The target is the rRNA maturation RNase YbeY from the Patescibacteria group, or possibly one domain of it. Its site spans strands, a helical stretch and loops, mixing hydrophobic and charged side chains.

Target sequence: MKVLADVSFVDEKTIRSLNQRWRKIDKATDVLSFPLDLEIGPDKVMRLGDIVICKTQAFKKKHSVPFLIQHAMLHLLGKHHK

Starting antibody Fv: VH: QVQLQESGPGLVKPSETLSLTCTVSGFSPSDYNVHWVRQAPGKGLEWLGVILGSGNTYYNTPFTSRLTISVDTSKNQFSLKLSSVTAADTAVYYCARSFSYRFDHWGQGTLVTVSS VL: EIVLTQSPDFQSVTPKEKVTITCRASQSFRISDHWYQQKPDQSPKLLIKHALILHSGIPSRFSGSGSGTDFTLTINSLEAEDAATYYCQQGSSSSTTFGQGTKLEIK

This is the structural model for those sequences.
Amino acid sequence: MKVLADVSFVDEKTIRSLNQRWRKIDKATDVLSFPLDLEIGPDKVMRLGDIVICKTQAFKKKHSVPFLIQHAMLHLLGKHHK
Amino acid sequence: QVQLQESGPGLVKPSETLSLTCTVSGFSPSDYNVHWVRQAPGKGLEWLGVILGSGNTYYNTPFTSRLTISVDTSKNQFSLKLSSVTAADTAVYYCARSFSYRFDHWGQGTLVTVSS
Amino acid sequence: EIVLTQSPDFQSVTPKEKVTITCRASQSFRISDHWYQQKPDQSPKLLIKHALILHSGIPSRFSGSGSGTDFTLTINSLEAEDAATYYCQQGSSSSTTFGQGTKLEIK
């Protein structure tokens, strides 16, 4: 099974603006994720969505980029799982 | 490296079926969604529909009765059929790839003229 | 149904000027405003995704912003090769729509 995500890197100003727009939180963060709609159709394909990472914030929070990608992918897969 | 190429007849008679093929390379058809978008001469872009990597299709509302989109994964080919065409269907037809809700790669487009 | 209305429909501009193009959505959306450039006789090209993020390989003179239902594409210090038609786009899992387009010509 293939697992796909579109990963983008942005600066603190950009991710703060995205966070405000998408979550109504006016703060920079290290990662944001944008799920595909729940109604993607019958699903053997793991297209998770878009992942946006701010490396500066990741460094400040001591999170590696691979960790943030994995965390975001798990979040996209199962908000309601468990 | 990712490529999409539309092909088909450039002239179709009114009331007949417009039939186009999109041949793709550089990606697996099962991993991405393929859309058809058209553009009448001098006009804007009009989304027609999408086929998902799963094979499911969704069509723009005005076209639900006339449009069929399909895939042959063994040939890396997508097909569009639009029945009962009129002059209003004259346009450049594009196929385009998406991962999410945006089009990161487009074919070159093919002009189809509907004329008696 | 979502309607995207761009402004202006057409603009003739001088090289090196700043150009702003707007897109207004009939409903507020979370995250799905994208911008495309289409040069004469060419296919559209993705410029900006999620209102703010430049697509790979797009020059830094392009930028995007957005608030509520209003979104903008800005070209700082316009160049001659920027003569094109620009489209905003919004999409969902099963549908998409484009603005009517904004044509830029360079004087």

Binder residues carry H: for the heavy chain or L: for the light chain and are numbered sequentially along each, while target residues have no prefix. Every verdict on binding comes from a predicted interface, so structures and outcomes alike are computed, not measured. Each step starts from the baseline, the best design so far, and only improvements are carried forward.

What happens on changing H:aspartate 31 to arginine, H:tyrosine 101 to lysine and L:isoleucine 53 to glutamate?

The variant underperforms in silico. In the baseline, H:Asp31 forms a salt bridge with Lys2, H:Tyr101 rests on Leu36, and L:Ile53 sits among Val10, Leu18 and Val52. The variant cannot be placed reliably. Reversing a charge beside Lys2 and putting charges against hydrophobic residues could each contribute.

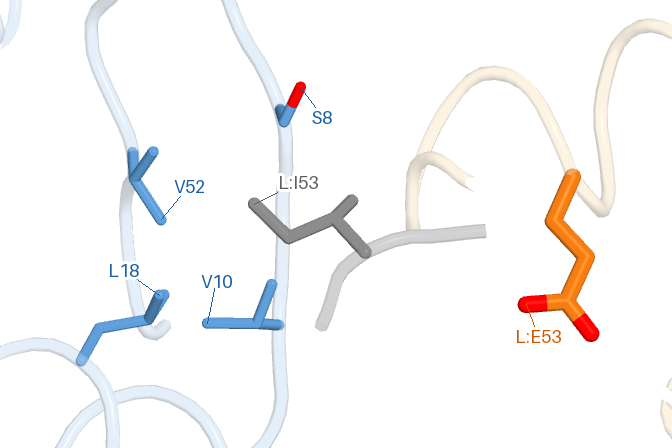
L:isoleucine 53 to glutamate, overlaid on the baseline pose near Val10, Leu18 and Val52, with the old side chain gray, the new one orange and target residues blue. These views use one predicted model apiece and draw its polar contacts as dashes; the text counts only contacts that most of the models share.

How does the design fare with H:arginine 102 to asparagine and L:isoleucine 53 to tyrosine?

It is less likely to bind, by the model, and its position is uncertain. Asparagine lacks the charge that pairs H:Arg102, in CDR-H3, with Asp6 and Asp50, while tyrosine may crowd the hydrophobic patch facing CDR-L2. Either could be responsible.

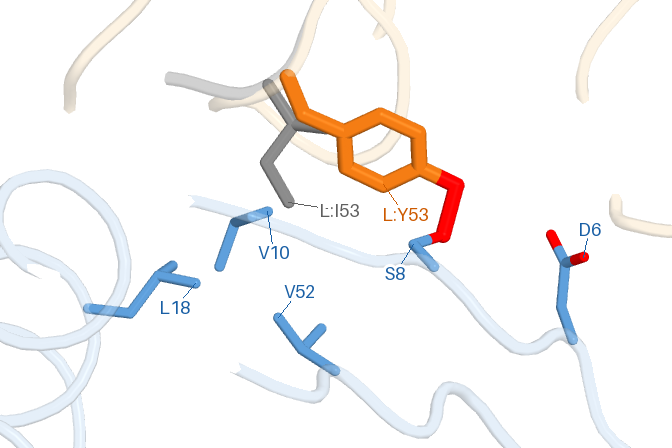
L:isoleucine 53 to tyrosine, near Val10, Leu18 and Val52.

What does H:phenylalanine 99 to lysine do alone?

It comes out behind in the prediction. This CDR-H3 ring lies across Leu4, Ala5, Asp6, Arg47 and Gly49, and with lysine no dependable pose emerges. A flexible, positive side chain probably covers that surface poorly, especially beside Arg47.

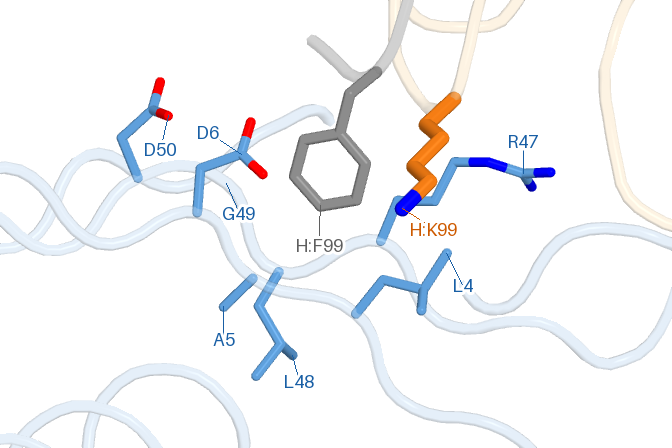
H:phenylalanine 99 to lysine, near Leu4, Ala5, Asp6, Arg47 and Gly49.

What about L:phenylalanine 29 to tryptophan?

The prediction is about level. Neither ring at this CDR-L1 position keeps contact with the target. Elsewhere, the hydrogen bond from H:Asn33 to Arg47 disappears without evident cost.

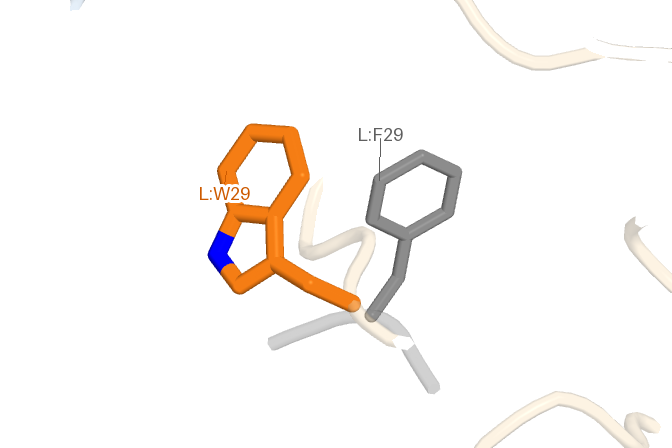
L:phenylalanine 29 to tryptophan, with no target residue close enough to draw.

What follows from H:serine 30 to isoleucine with H:aspartate 31 to isoleucine?

The pair performs much like the baseline in silico. In CDR-H1, H:Ile30 gains a backbone hydrogen bond to Arg47, which serine only grazes. H:Ile31 keeps its own backbone bond and trades the Lys2 salt bridge for contact with Leu4, so gains and losses may cancel.

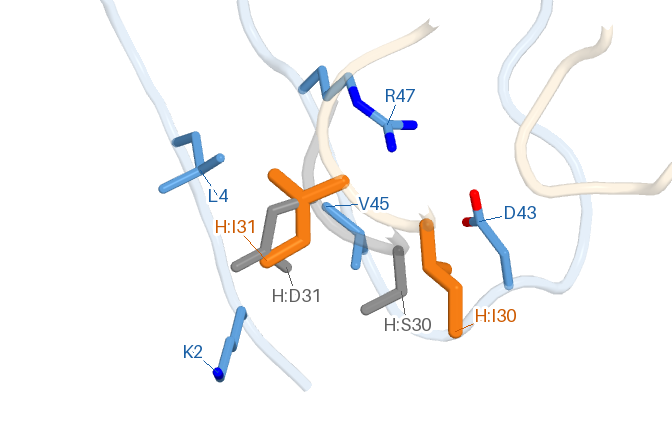
H:serine 30 to isoleucine and H:aspartate 31 to isoleucine, near Lys2, Leu4 and Arg47.

How do H:tyrosine 101 to glutamine and L:leucine 52 to asparagine affect the design?

Together they underperform in silico, leaving the pose unresolved. H:Tyr101 normally covers Leu36, and L:Leu52 leans on Ser17 and Leu18 in the helix. Polar amides plausibly pack less well, though their effects cannot be separated here.

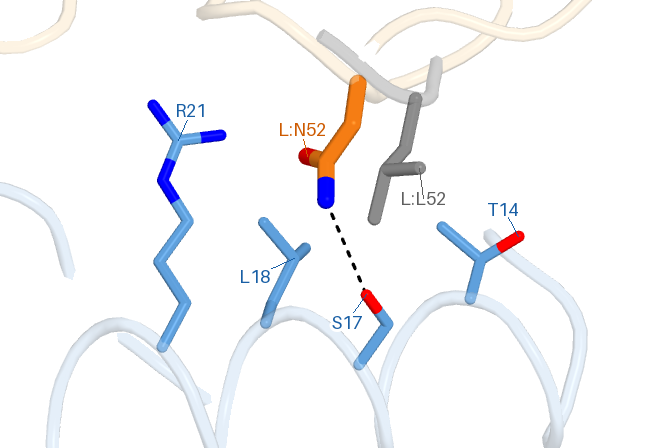
L:leucine 52 to asparagine, near Ser17, Leu18 and Arg21.

Where do L:arginine 30 to lysine and L:serine 93 to asparagine leave it?

It is about as likely to bind, by the model. L:Lys30 loses arginine's faint touch on Trp22, and L:Asn93, in CDR-L3, brushes the Asp37 loop much as serine does. The H:Asn33 bond to Arg47 again drops out.

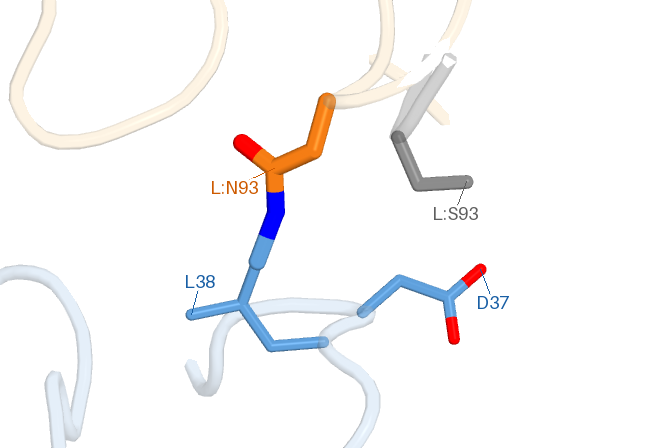
L:serine 93 to asparagine, near Asp37 and Leu38, with the old binder overlaid on the new pose.

What comes of H:phenylalanine 99 to tyrosine with H:tyrosine 101 to threonine?

The result is roughly a tie in the prediction. H:Tyr99 preserves ring packing and adds hydrogen bonds to the backbone of Leu4, Ala5 and Gly49. Meanwhile H:Thr101 loses Leu36 and H:Asn33 loses its bond to Arg47, perhaps offsetting that gain.

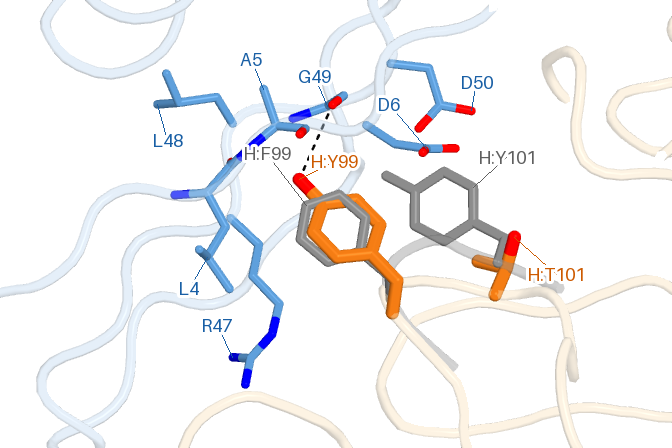
H:phenylalanine 99 to tyrosine and H:tyrosine 101 to threonine, with Leu4, Ala5, Arg47 and Gly49.

What is the effect of H:tyrosine 58 to threonine?

Performance in silico is essentially unchanged. This CDR-H2 tyrosine only skims Glu39, so there is apparently little to lose when the shorter threonine makes no lasting contact.

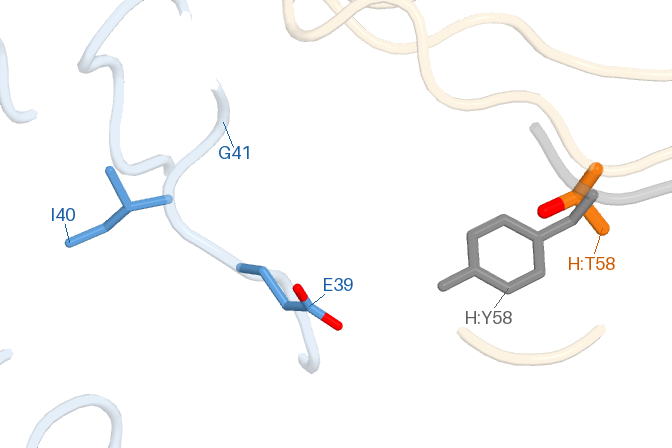
H:tyrosine 58 to threonine, near Glu39, Ile40 and Gly41.

What if a step combines H:serine 28 to glycine, H:tyrosine 32 to threonine and L:isoleucine 53 to histidine?

The variant comes out behind in the prediction, without a trustworthy pose. H:Ser28 has no stable contact and H:Tyr32 just reaches Arg47, so suspicion falls on a polar histidine facing Val10, Leu18 and Val52. Every variant lacking L:Ile53 has fallen behind, although none changes it alone.

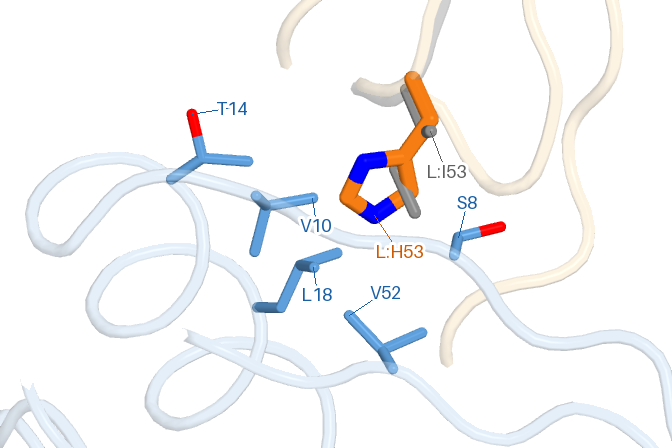
L:isoleucine 53 to histidine, overlaid on the baseline pose near Val10, Leu18 and Val52.

How do H:serine 100 to glutamate, H:tyrosine 101 to alanine and L:leucine 52 to asparagine fare?

By the model, binding becomes less likely and the placement unclear. Glutamate puts negative charge where serine grazes Asp50, alanine removes the ring over Leu36, and asparagine again replaces the leucine against the helix. Any of these could matter.

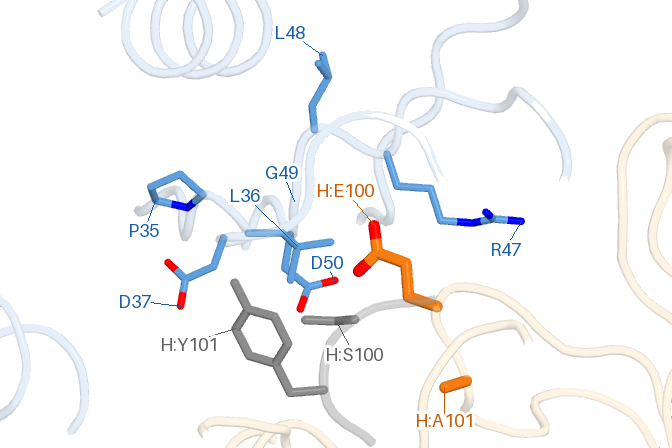
H:serine 100 to glutamate and H:tyrosine 101 to alanine, near Leu36, Asp37 and Asp50.

What happens with H:serine 30 to threonine and L:isoleucine 31 to leucine?

This variant outperforms the starting design in silico and becomes the baseline. H:Thr30 gains a backbone hydrogen bond to Arg47, while L:Leu31 keeps Trp22 and also reaches Phe34. Leucine's different branching may suit these aromatic residues, but neither replacement is tested alone.

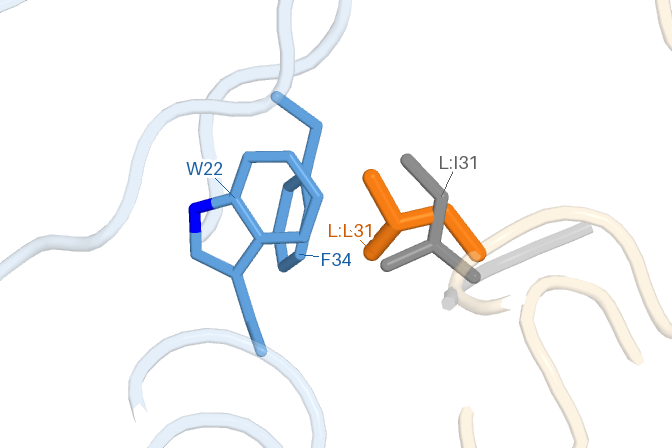
L:isoleucine 31 to leucine, near Trp22 and Phe34.

What about H:tyrosine 32 to leucine with L:histidine 50 to proline?

They come out far behind in the prediction, with no reliable placement. H:Tyr32 has only a glancing contact with Arg47, whereas L:His50 lies against Asp50 and hydrogen-bonds to it. Proline cannot donate that bond and may distort CDR-L2, making it the likelier cause.

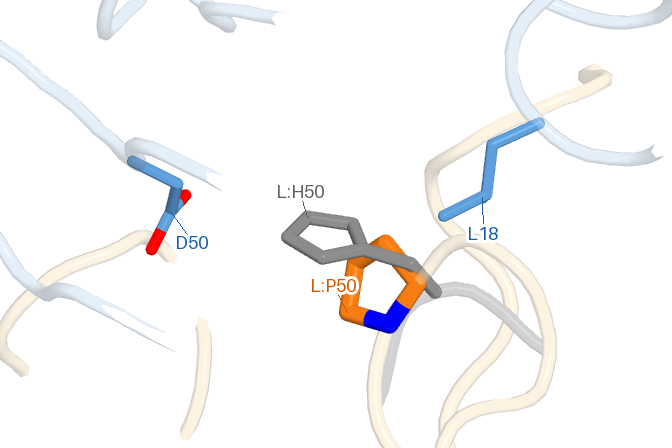
L:histidine 50 to proline, overlaid on the baseline pose near Leu18 and Asp50.

How does the design respond to H:asparagine 33 to aspartate and H:leucine 52 to lysine?

It is more likely to bind, by the model, and both replacements are kept. Their own contacts do not explain this, since the hydrogen bond of H:Asn33 to Arg47 and the packing of H:Leu52 against Glu39 both fade to light touches. However, H:Tyr58 now packs against and hydrogen-bonds to Glu39, and H:Ser100 bonds to Asp50. Charges complementary to Arg47 and Glu39 may help the loops settle.

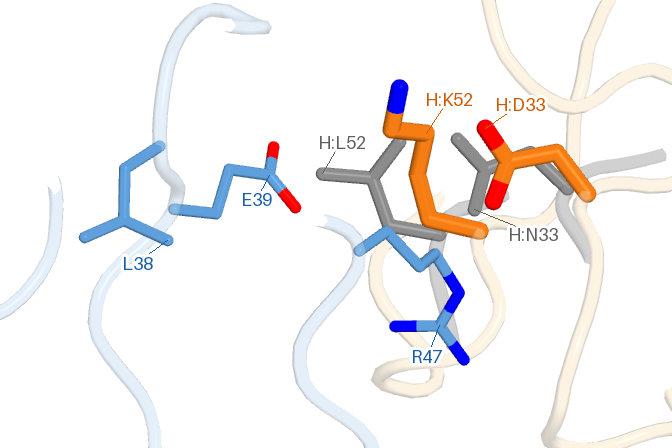
H:asparagine 33 to aspartate and H:leucine 52 to lysine, near Glu39 and Arg47.

What does H:glycine 55 to arginine do?

It comes out ahead in the prediction and joins the baseline. Where glycine has no regular contact, arginine extends from CDR-H2 along Pro42 to form a salt bridge with Asp43, so both length and charge probably help. H:Thr30 also gains contact with Asp43, H:Ser54 packs against Glu39, and H:Ser98 adds a backbone hydrogen bond to Arg47.

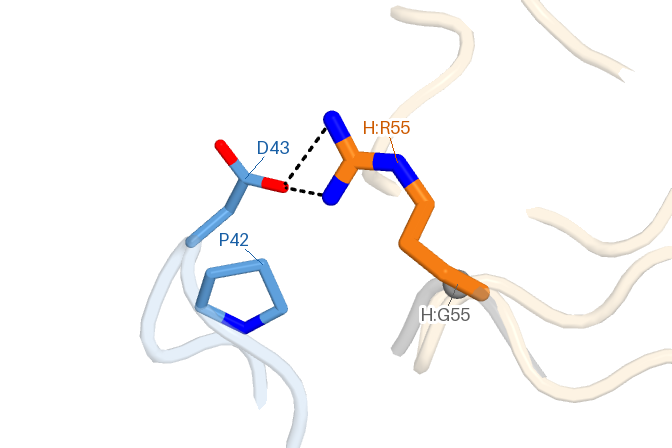
H:glycine 55 to arginine, near Pro42 and Asp43.

What results from H:phenylalanine 103 to leucine, L:aspartate 33 to leucine and L:serine 95 to proline?

The variant underperforms in silico by a wide margin. None of these positions holds the target before or after, yet the pose shifts. H:Lys52 pairs with Asp43, but H:Asp33 also ends up near that like charge. H:Thr30 loses Asp43, H:Asp31 loses Leu4 and H:Ser54 loses its hydrogen bond to Glu39. The replacements may disturb the support beneath the binding loops.

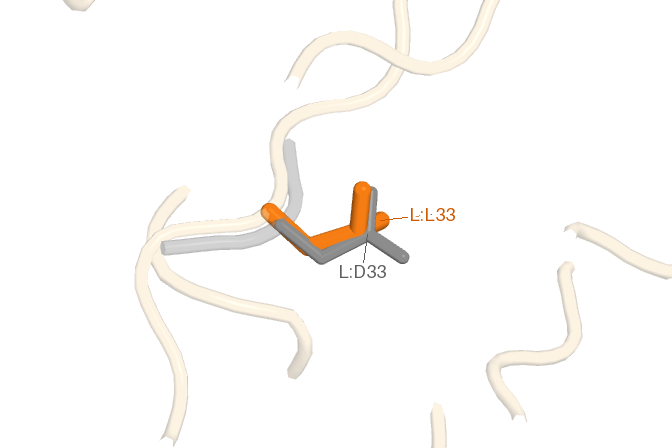
L:aspartate 33 to leucine, with the old binder overlaid on the new pose and no target residue close enough to draw.

What results from L:arginine 30 to aspartate, L:aspartate 33 to leucine and L:lysine 49 to asparagine?

The variant outperforms the baseline in silico, and all three are kept. L:Asp30 rests on Trp22, as arginine does in the baseline, and L:Leu33 stays out of contact. In the framework, L:Asn49 gives up a salt bridge to Asp6 and a hydrogen bond to Ser8. L:His50 trades its Asp50 hydrogen bond for packing against Phe34 and Asp50. These contacts do not readily explain the gain, but L:Leu33 is evidently tolerated in this combination.

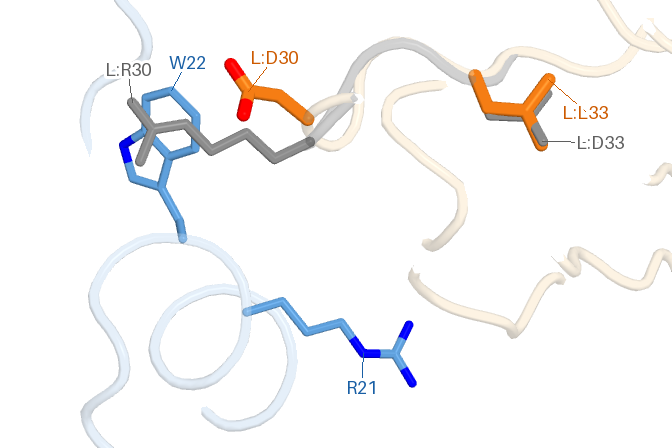
L:arginine 30 to aspartate and L:aspartate 33 to leucine, with Arg21 and Trp22.

This design is the best overall, far ahead of the start in the prediction and with a confidently modelled interface: VH: QVQLQESGPGLVKPSETLSLTCTVSGFSPTDYDVHWVRQAPGKGLEWLGVIKGSRNTYYNTPFTSRLTISVDTSKNQFSLKLSSVTAADTAVYYCARSFSYRFDHWGQGTLVTVSS VL: EIVLTQSPDFQSVTPKEKVTITCRASQSFDLSLHWYQQKPDQSPKLLINHALILHSGIPSRFSGSGSGTDFTLTINSLEAEDAATYYCQQGSSSSTTFGQGTKLEIK

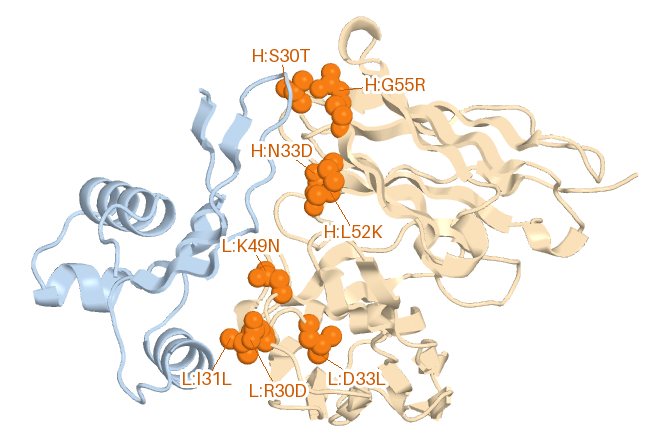
The final complex, with the target pale blue, the binder pale orange and side chains that differ from the start as orange spheres.

For this target, the predictions favor an aromatic ring at H:99 over the surface around Leu4 and Gly49, with H:Arg102 pairing with Asp6 and Asp50. Around Arg47, they favor backbone hydrogen bonds and the acidic H:Asp33, which forms a salt bridge there in the final model. The clearest single gain is the long, positive H:Arg55 reaching Asp43, while H:Ser54 and H:Tyr58 offer hydroxyls to Glu39. On the light chain, they favor aliphatic side chains, with L:Leu31 against Phe34, L:Leu52 along the helix and L:Ile53 among Val10, Leu18 and Val52.

The predictions disfavor lysine at H:99. Combined replacements also argue, less directly, against polar or bulky residues at L:53, asparagine at L:52, losing the charge at H:102, and proline at L:50 or L:95. Positions that support the loops deserve care even when they make no contact with the target.